# Mutating a minibinder against thioredoxin

The target is thioredoxin, and the starting design is a 75-residue minibinder with two helices and an N-terminal loop. All structures and outcomes here are computed predictions, untested by experiment.

Target sequence: MATRDISADAFNDLIHDNDIVLVDFWASWCGPCRQFGPVFEASSEANPDVVHAKVDTEAEQALASAANVRSIPTLMVFKQGQLVFNQAGALPPASLADLLQQVRDLDVEAALREQEV

Starting design: QKYQLLESPEAQLRFKQQMLQFYADEIAEVRKRLRKLKSPKEKRKARARIRRLERNFRRSLRNYRRFLRALRRQQ

Computed backbone of the complex, before any changes:
């Protein structure tokens, strides 16, 4: 599989070692999570340069709590170590592709400077 | 359609602080469990996990400090 199941042990290193990281917080009892899983997997195959990580919130309850995950599925996106997207809910394939394109186009340092508005 | 990317500095700061606290707490918890383990194999696994968590904590702390310095330079 192109997606990676990760634990707290790998979470922080993954985010800081890779340019773009998508994190899917999920659980097996969650119907929408099971529906989003194939979408996330397809994205990982279409975008081999982007890390697609999955966190099982049943196995990583403390990590999910610390990340302030309040409902699942939750998608977080990190670019160059910065949290650039954090929303609950599954995205359709076209929306996820569009999100990724916008993340690729994002200049994180420029965006950080502009937040002083 | 067009996403508002990049969480606010406050939200990013809170996330980074929560991650630091999480790793500190997790390290303490694994150390507590290590003291109760009997199997040498299980002890080795717990120690290896502590080392990985400690690397994550130190890196998280460096990135937190970098982020704070970047925010202060913008003031």
């Amino acid at each position: 599989m192109a997606t990676r199941d990760i634990s707290a042990d790998a979470f922080n290193d993954l985010i800081h070692d890779n340019d773009i990281v998508l994190v899917d917080f999920w659980a097996s009892w969650c119907g929408p999570c099971r529906q989003f899983g194939p979408v996330f997997e397809a994205s990982s195959e279409a975008n081999p340069d982007v890390v697609h990580a999955k966190v099982d919130t049943e196995a990583e309850q403390a990590l999910a709590s610390a990340a302030n995950v309040r409902s699942i599925p939750t998608l977080m996106v990190f670019k160059q170590g910065q949290l650039v997207f954090n929303q609950a809910g599954a995205l359709p394939p076209a929306s996820l592709a569009d999100l990724l394109q916008q993340v690729r186009d994002l200049d994180v340092e420029a965006a950080l400077r502009e937040q002083e508005v | 359609q067009k996403y508002q990317l990049l969480e606010s500095p406050e939200a990013q700061l809170r996330f980074k602080q929560q991650m630091l606290q999480f790793y500190a707490d997790e390290i303490a918890e694994v150390r507590k469990r290590l003291r109760k383990l009997k199997s040498p194999k299980e002890k080795r696994k717990a120690r290896a996990r502590i080392r990985r968590l400690e690397r994550n904590f130190r890196r998280s702390l460096r990135n937190y400090r970098r982020f704070l310095r970047a925010l202060r330079r913008q003031q």

The binder's loop runs along a target strand, pairing backbones with L83 and V84, while binder Y3 and L5 lie against target F85 and the helix carrying Q102. From the first helix, binder F15, M19 and F22 cover a largely nonpolar patch including target F11, L63 and A66. Arginines on the second helix meet target D9, D13 and D17. Each variant is built on the baseline, the best design so far, and compared with it.

## 1. F22→K

F22→K comes out far behind in the prediction. The binder's phenylalanine covers target A8, A62, L63 and A66, and with lysine there is no reliable placement of the binder. A charged, flexible chain is probably a poor substitute on this nonpolar surface.

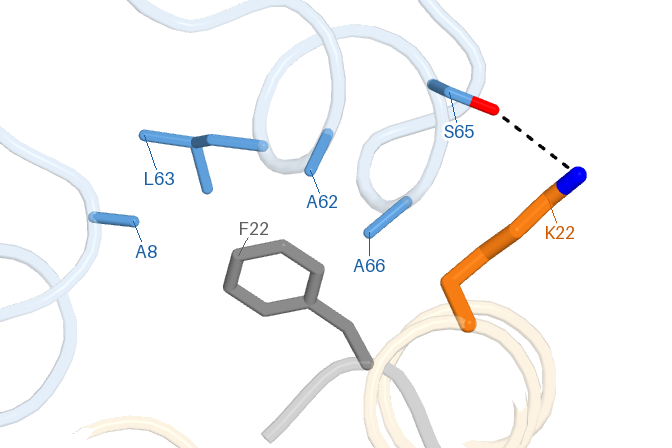
F22→K near target A8, A62, L63 and A66, with the old side chain gray, the new one orange and target residues blue. Only one of the repeated predictions is pictured each time, with dashes for its possible hydrogen bonds; the text goes by what most predictions agree on, which may be fewer bonds.

## 2. L5→G

With L5→G, the design falls behind. Leucine fits among target F85, Q102, V103 and L106, whereas glycine only grazes V84 and L106. Binder L6 also loses its backbone pairing with target V84, suggesting that the leucine holds the loop in place.

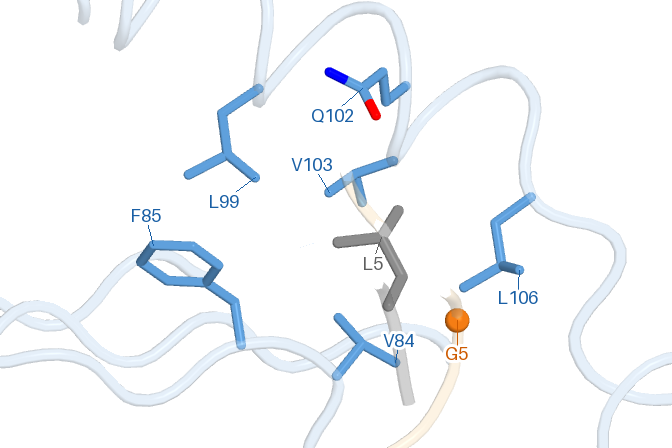
L5→G beside target F85, Q102, V103 and L106.

## 3. Q74→Y

Q74→Y finishes level with the baseline and is not kept. Glutamine rests against target E116, and tyrosine reaches R113 as well. The extra contact at the binder's far end brings no evident benefit.

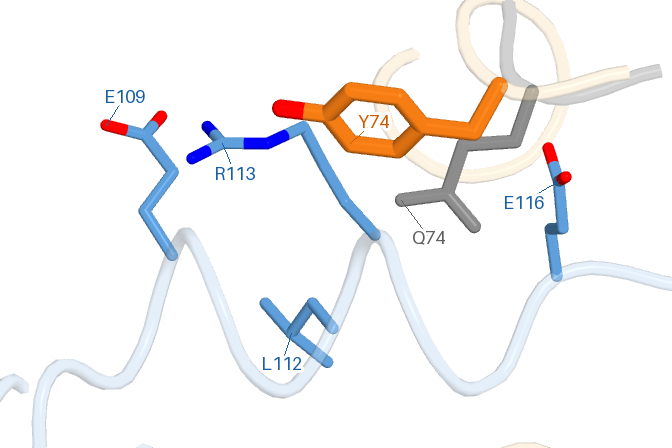
Q74→Y near target R113 and E116.

## 4. K16→L + F22→K

The pair K16→L + F22→K comes out behind. Binder position 16 loses its hydrogen bond to target Q82, and K22 lies against target S65 and A66, leaving most of the phenylalanine's patch. Lysine at 22 is already unfavorable alone, and these contacts do not explain why the pair suffers less.

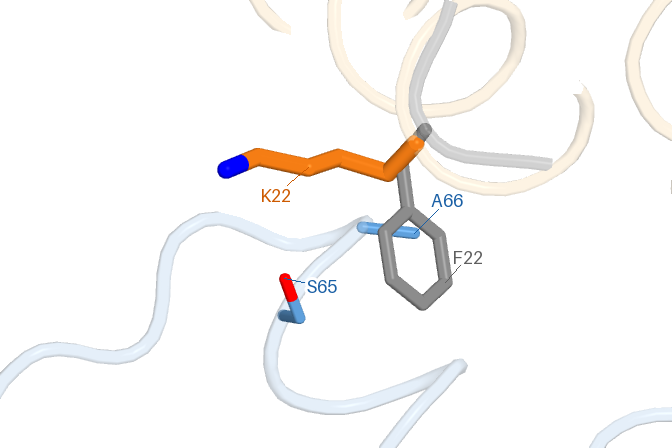
F22→K near target S65 and A66, with the old binder laid onto the new pose.

## 5. Q4→K

Q4→K makes no real difference to the prediction. Both side chains only brush target V84, so the added charge has no apparent partner. The starting design remains the baseline.

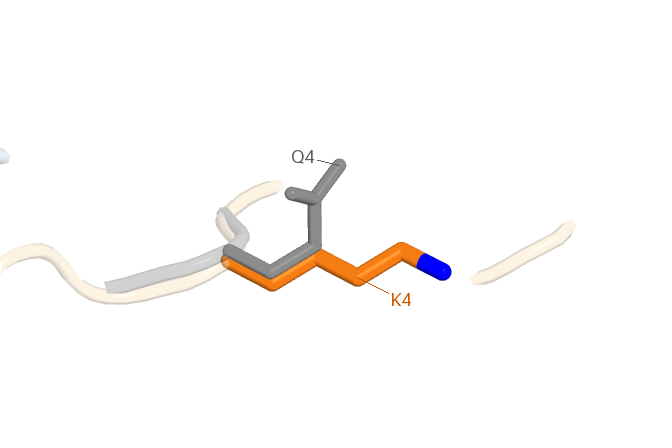
Q4→K, with no target residue close enough to be drawn.

## 6. E7→V + Q74→M

Together, E7→V + Q74→M come out ahead and become the baseline. Binder E7 makes backbone hydrogen bonds to target L83 and Q115; valine gives these up and settles against A111 and Q115, while binder L6 shifts toward target L83 and V84. Methionine at 74 extends the contact with target E116 to L112 and R113.

Both mutations bring nonpolar side chains to the target's C-terminal helix, which plausibly suits its exposed alanine and leucine. This variant cannot divide the credit between them.

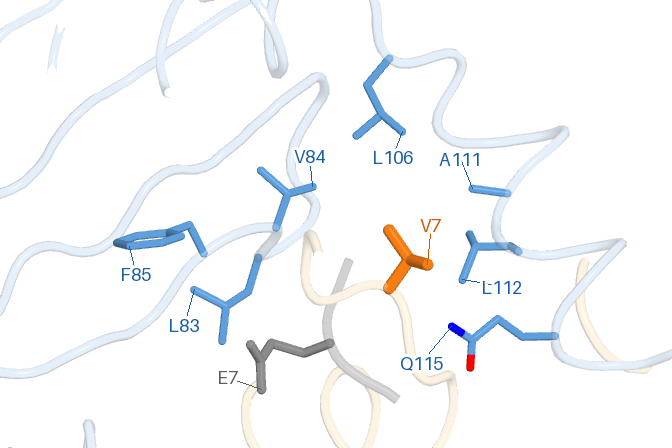
E7→V among target L83, V84, A111, L112 and Q115.

## 7. E26→N

The prediction puts E26→N behind. Glutamate has only a glancing contact with target A62, and asparagine has no lasting partner. Far away, binder Y3 and L6 lose some contacts, but nothing at the mutated site explains the decline.

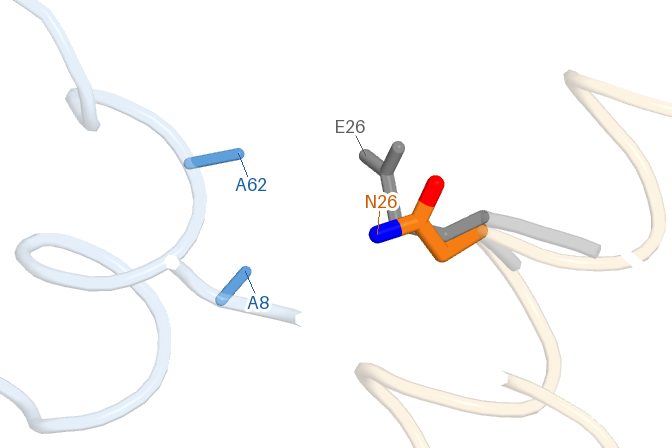
E26→N near target A8 and A62.

## 8. Q18→N + N56→K

Q18→N + N56→K also ends up behind. Binder N18 turns a faint contact into a hydrogen bond with the backbone of target A66. Binder K56 keeps the bond to the backbone of target D9 and adds a salt bridge to D13, but gives up the asparagine's hold on target N12. The new polar contacts do not add up to an improvement, and neither mutation can be singled out here.

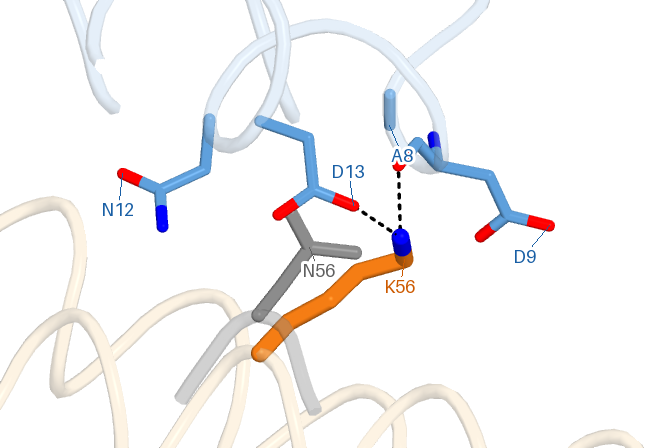
N56→K beside target D9, N12 and D13.

## 9. Y23→L

Y23→L comes out about even and is not carried forward. Tyrosine hydrogen-bonds to the backbone of target A8 and N12, while leucine only skims N12. Those bonds appear dispensable.

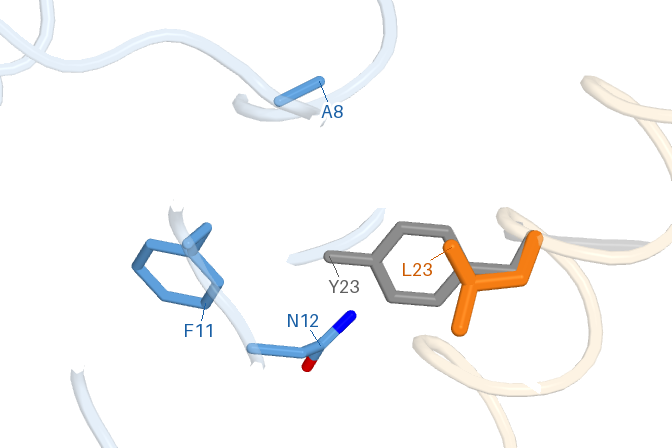
Y23→L near target A8, F11 and N12.

## 10. Q12→N

Q12→N moves ahead in the prediction and is kept. Like glutamine, the binder's new asparagine lies against target Q82 and L83 and hydrogen-bonds to the L83 backbone. The differences are elsewhere: binder V7 gains target V84 and L112, while binder Q1 and Y3 give up hydrogen bonds. The shorter amide may let the adjoining loop seat better.

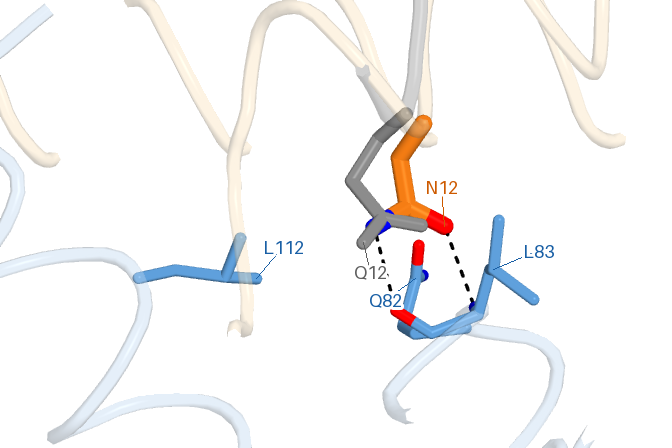
Q12→N beside target Q82, L83 and L112.

## 11. P9→A

With P9→A, the design comes out ahead, giving a new baseline. Proline leans on target L112 and Q115, whereas alanine makes a backbone hydrogen bond to Q115. Removing the ring frees a backbone NH and relaxes the start of the helix, either of which could help. Along the loop, binder Y3 gains target P92 and binder L5 gains target L99.

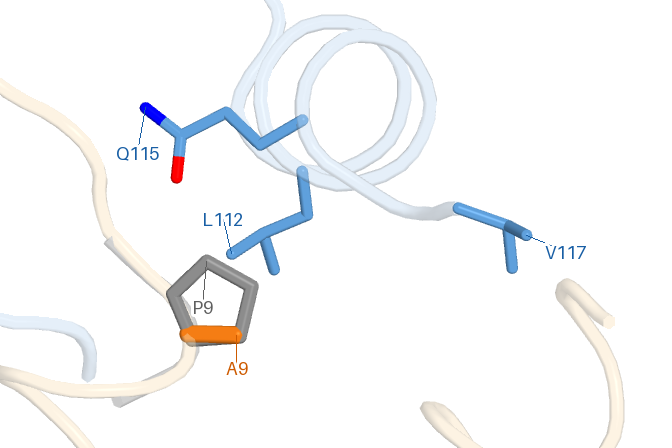
P9→A beside target L112 and Q115.

## 12. S8→G

S8→G drops behind the baseline. Serine makes little contact with target L112 and Q115, and glycine adds a backbone hydrogen bond to Q115. However, binder Y3 and L5 lose their newly gained contacts with target P92 and L99. Extra flexibility where the loop joins the helix may cost more than new hydrogen bonds repay.

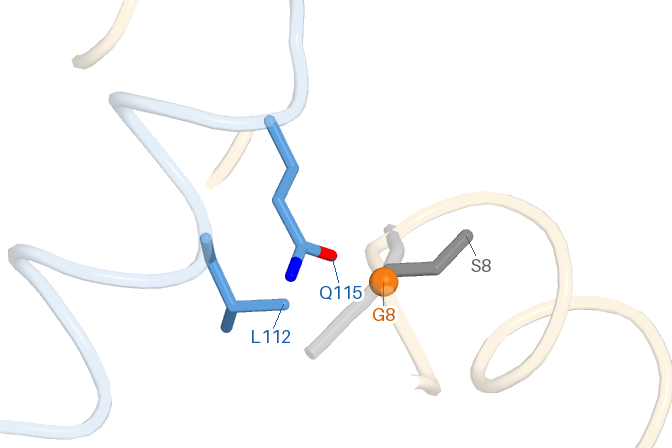
S8→G near target L112 and Q115.

## 13. E26→L

The outcome for E26→L is essentially unchanged, and the baseline stands. Leucine trades a light touch on target A62 for equally light ones on A8 and D9. Neither glutamate's charge nor its contact seems necessary, so the earlier setback with asparagine might reflect that residue's weaker preference for helices.

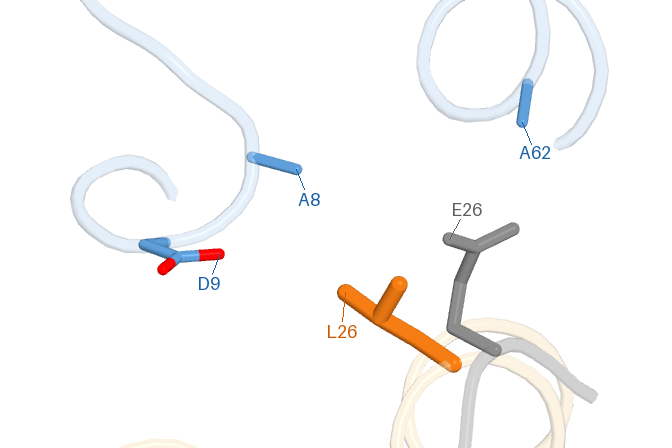
E26→L near target A8, D9 and A62.

## 14. V7→Q

V7→Q comes out behind. Valine by now nestles among target V84, L106, A111 and L112. Glutamine leaves that cluster and pairs backbones with target L83, much as the original glutamate does, and binder Y3 slips off target L91, P92 and S95. This supports a role for valine in the gain of variant 6, probably through its fit in the nonpolar cluster.

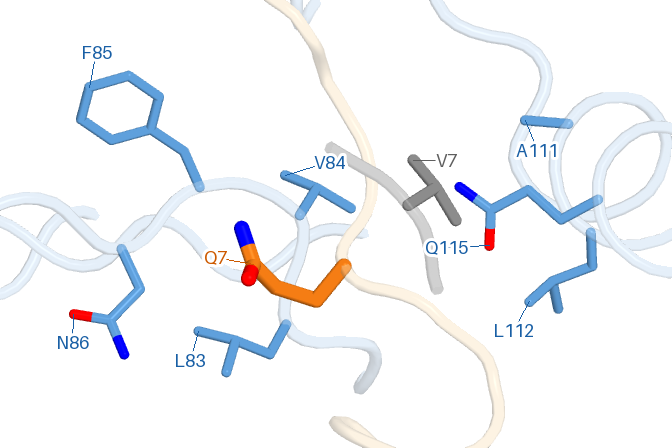
V7→Q among target L83, V84, A111 and L112.

## 15. L5→N + K16→G

The prediction places L5→N + K16→G far behind. Binder L5 fills the space among target F85, L99, Q102, V103 and L106, and binder K16 hydrogen-bonds to target G81 and Q82. Neither replacement keeps a stable contact. Variant 2 suggests that losing the leucine is costly by itself; glycine may also loosen the helix, but its share is unknown.

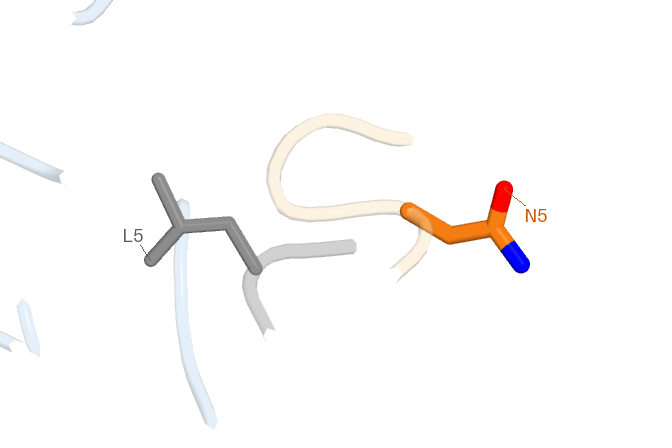
L5→N with the old binder laid onto the new pose and no target residue close enough to be drawn.

## 16. F22→W

F22→W leaves the design behind the baseline. Tryptophan keeps target A8 and A62 but loses L63 and A66, and binder M19 comes away from target F11. Being aromatic seems insufficient here, as the larger ring apparently fits the patch less well.

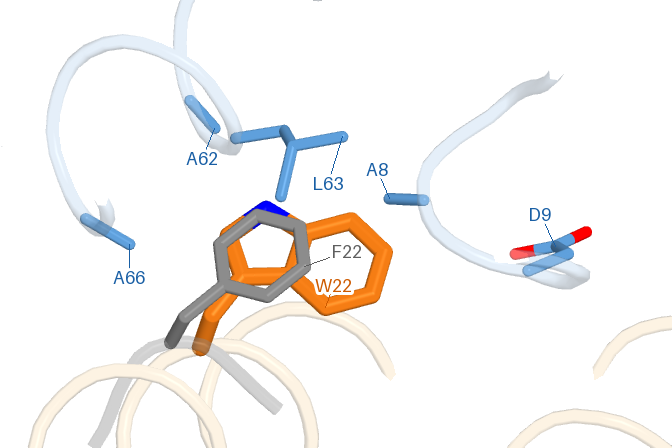
F22→W near target A8, A62, L63 and A66.

## 17. Q18→N

On its own, Q18→N comes out level and is not kept. Asparagine again replaces faint contacts with a hydrogen bond to the backbone of target A66. That points to N56→K as the likelier liability in variant 8, although the baseline has since changed.

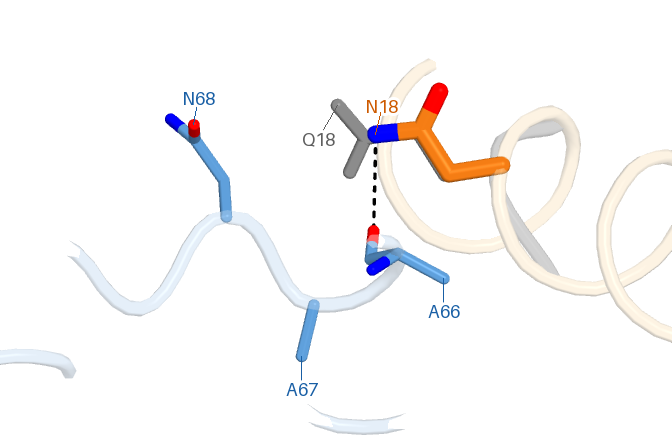
Q18→N beside target A66, A67 and N68.

## 18. F22→P + E26→S

F22→P + E26→S falls far behind in the prediction. Proline retains only target A66 from the phenylalanine's patch, and serine has no persistent contact. Proline also tends to distort a helix, making it the likelier cause, though neither mutation is tested alone.

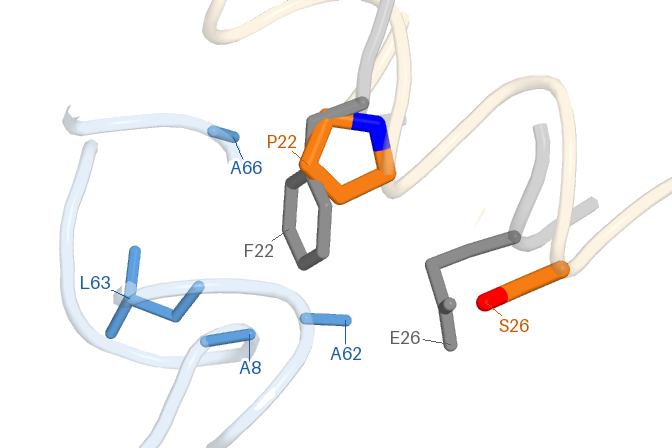
F22→P + E26→S near target A8, A62, L63 and A66.

## 19. R59→E

R59→E ends roughly even with the baseline and is not kept. Arginine forms salt bridges with target D13 and D17, while glutamate only grazes target N12 and D13. Since even reversing the charge is tolerated, these bridges probably contribute little.

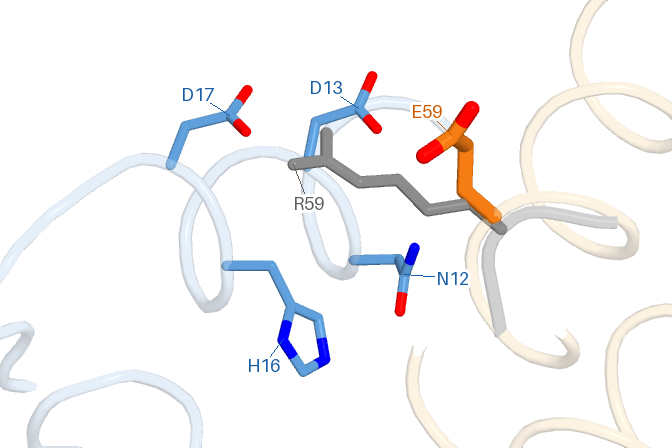
R59→E near target N12, D13, H16 and D17.

## What this target wants from a binder

The best design is variant 11, carrying E7→V + P9→A + Q12→N + Q74→M. It comes out far ahead of the start, with a confidently predicted interface.

Final design: QKYQLLVSAEANLRFKQQMLQFYADEIAEVRKRLRKLKSPKEKRKARARIRRLERNFRRSLRNYRRFLRALRRMQ

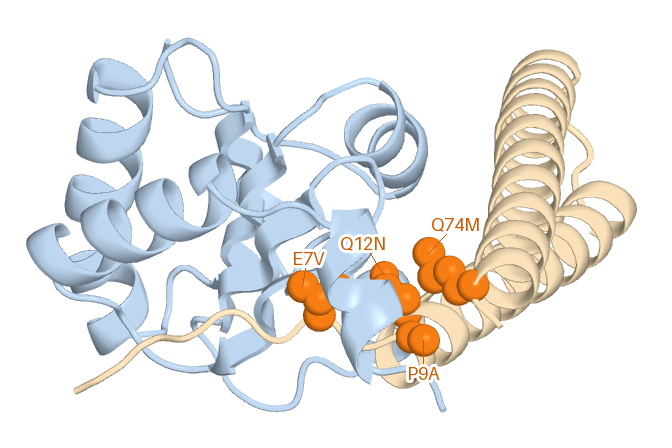
The final complex, with the target pale blue, the binder pale orange and side chains that differ from the start as orange spheres.

The predictions favor well-fitted nonpolar side chains at three binder positions: leucine at 5 against target F85, L99, V103 and L106; valine at 7 against target V84, A111 and L112; and phenylalanine at 22 against target A8, A62, L63 and A66. Binder Y3, F15 and M19 extend these contacts but are never mutated, and M74 is never tested alone.

Near the loop, the predictions prefer alanine to proline at binder position 9, and the shorter amide, asparagine, at 12 beside the target's L83 backbone. Binder positions 4, 18, 23 and 59 tolerate the replacements tried. Binder R49, R52 and R55 face target aspartates, though their importance is untested.

The predictions argue against glycine at binder positions 5 and 8, glutamine at 7, lysine or tryptophan at 22, and asparagine at 26. An added hydrogen bond or salt bridge does not reliably help, and it is a poor trade when it disturbs the nonpolar fit.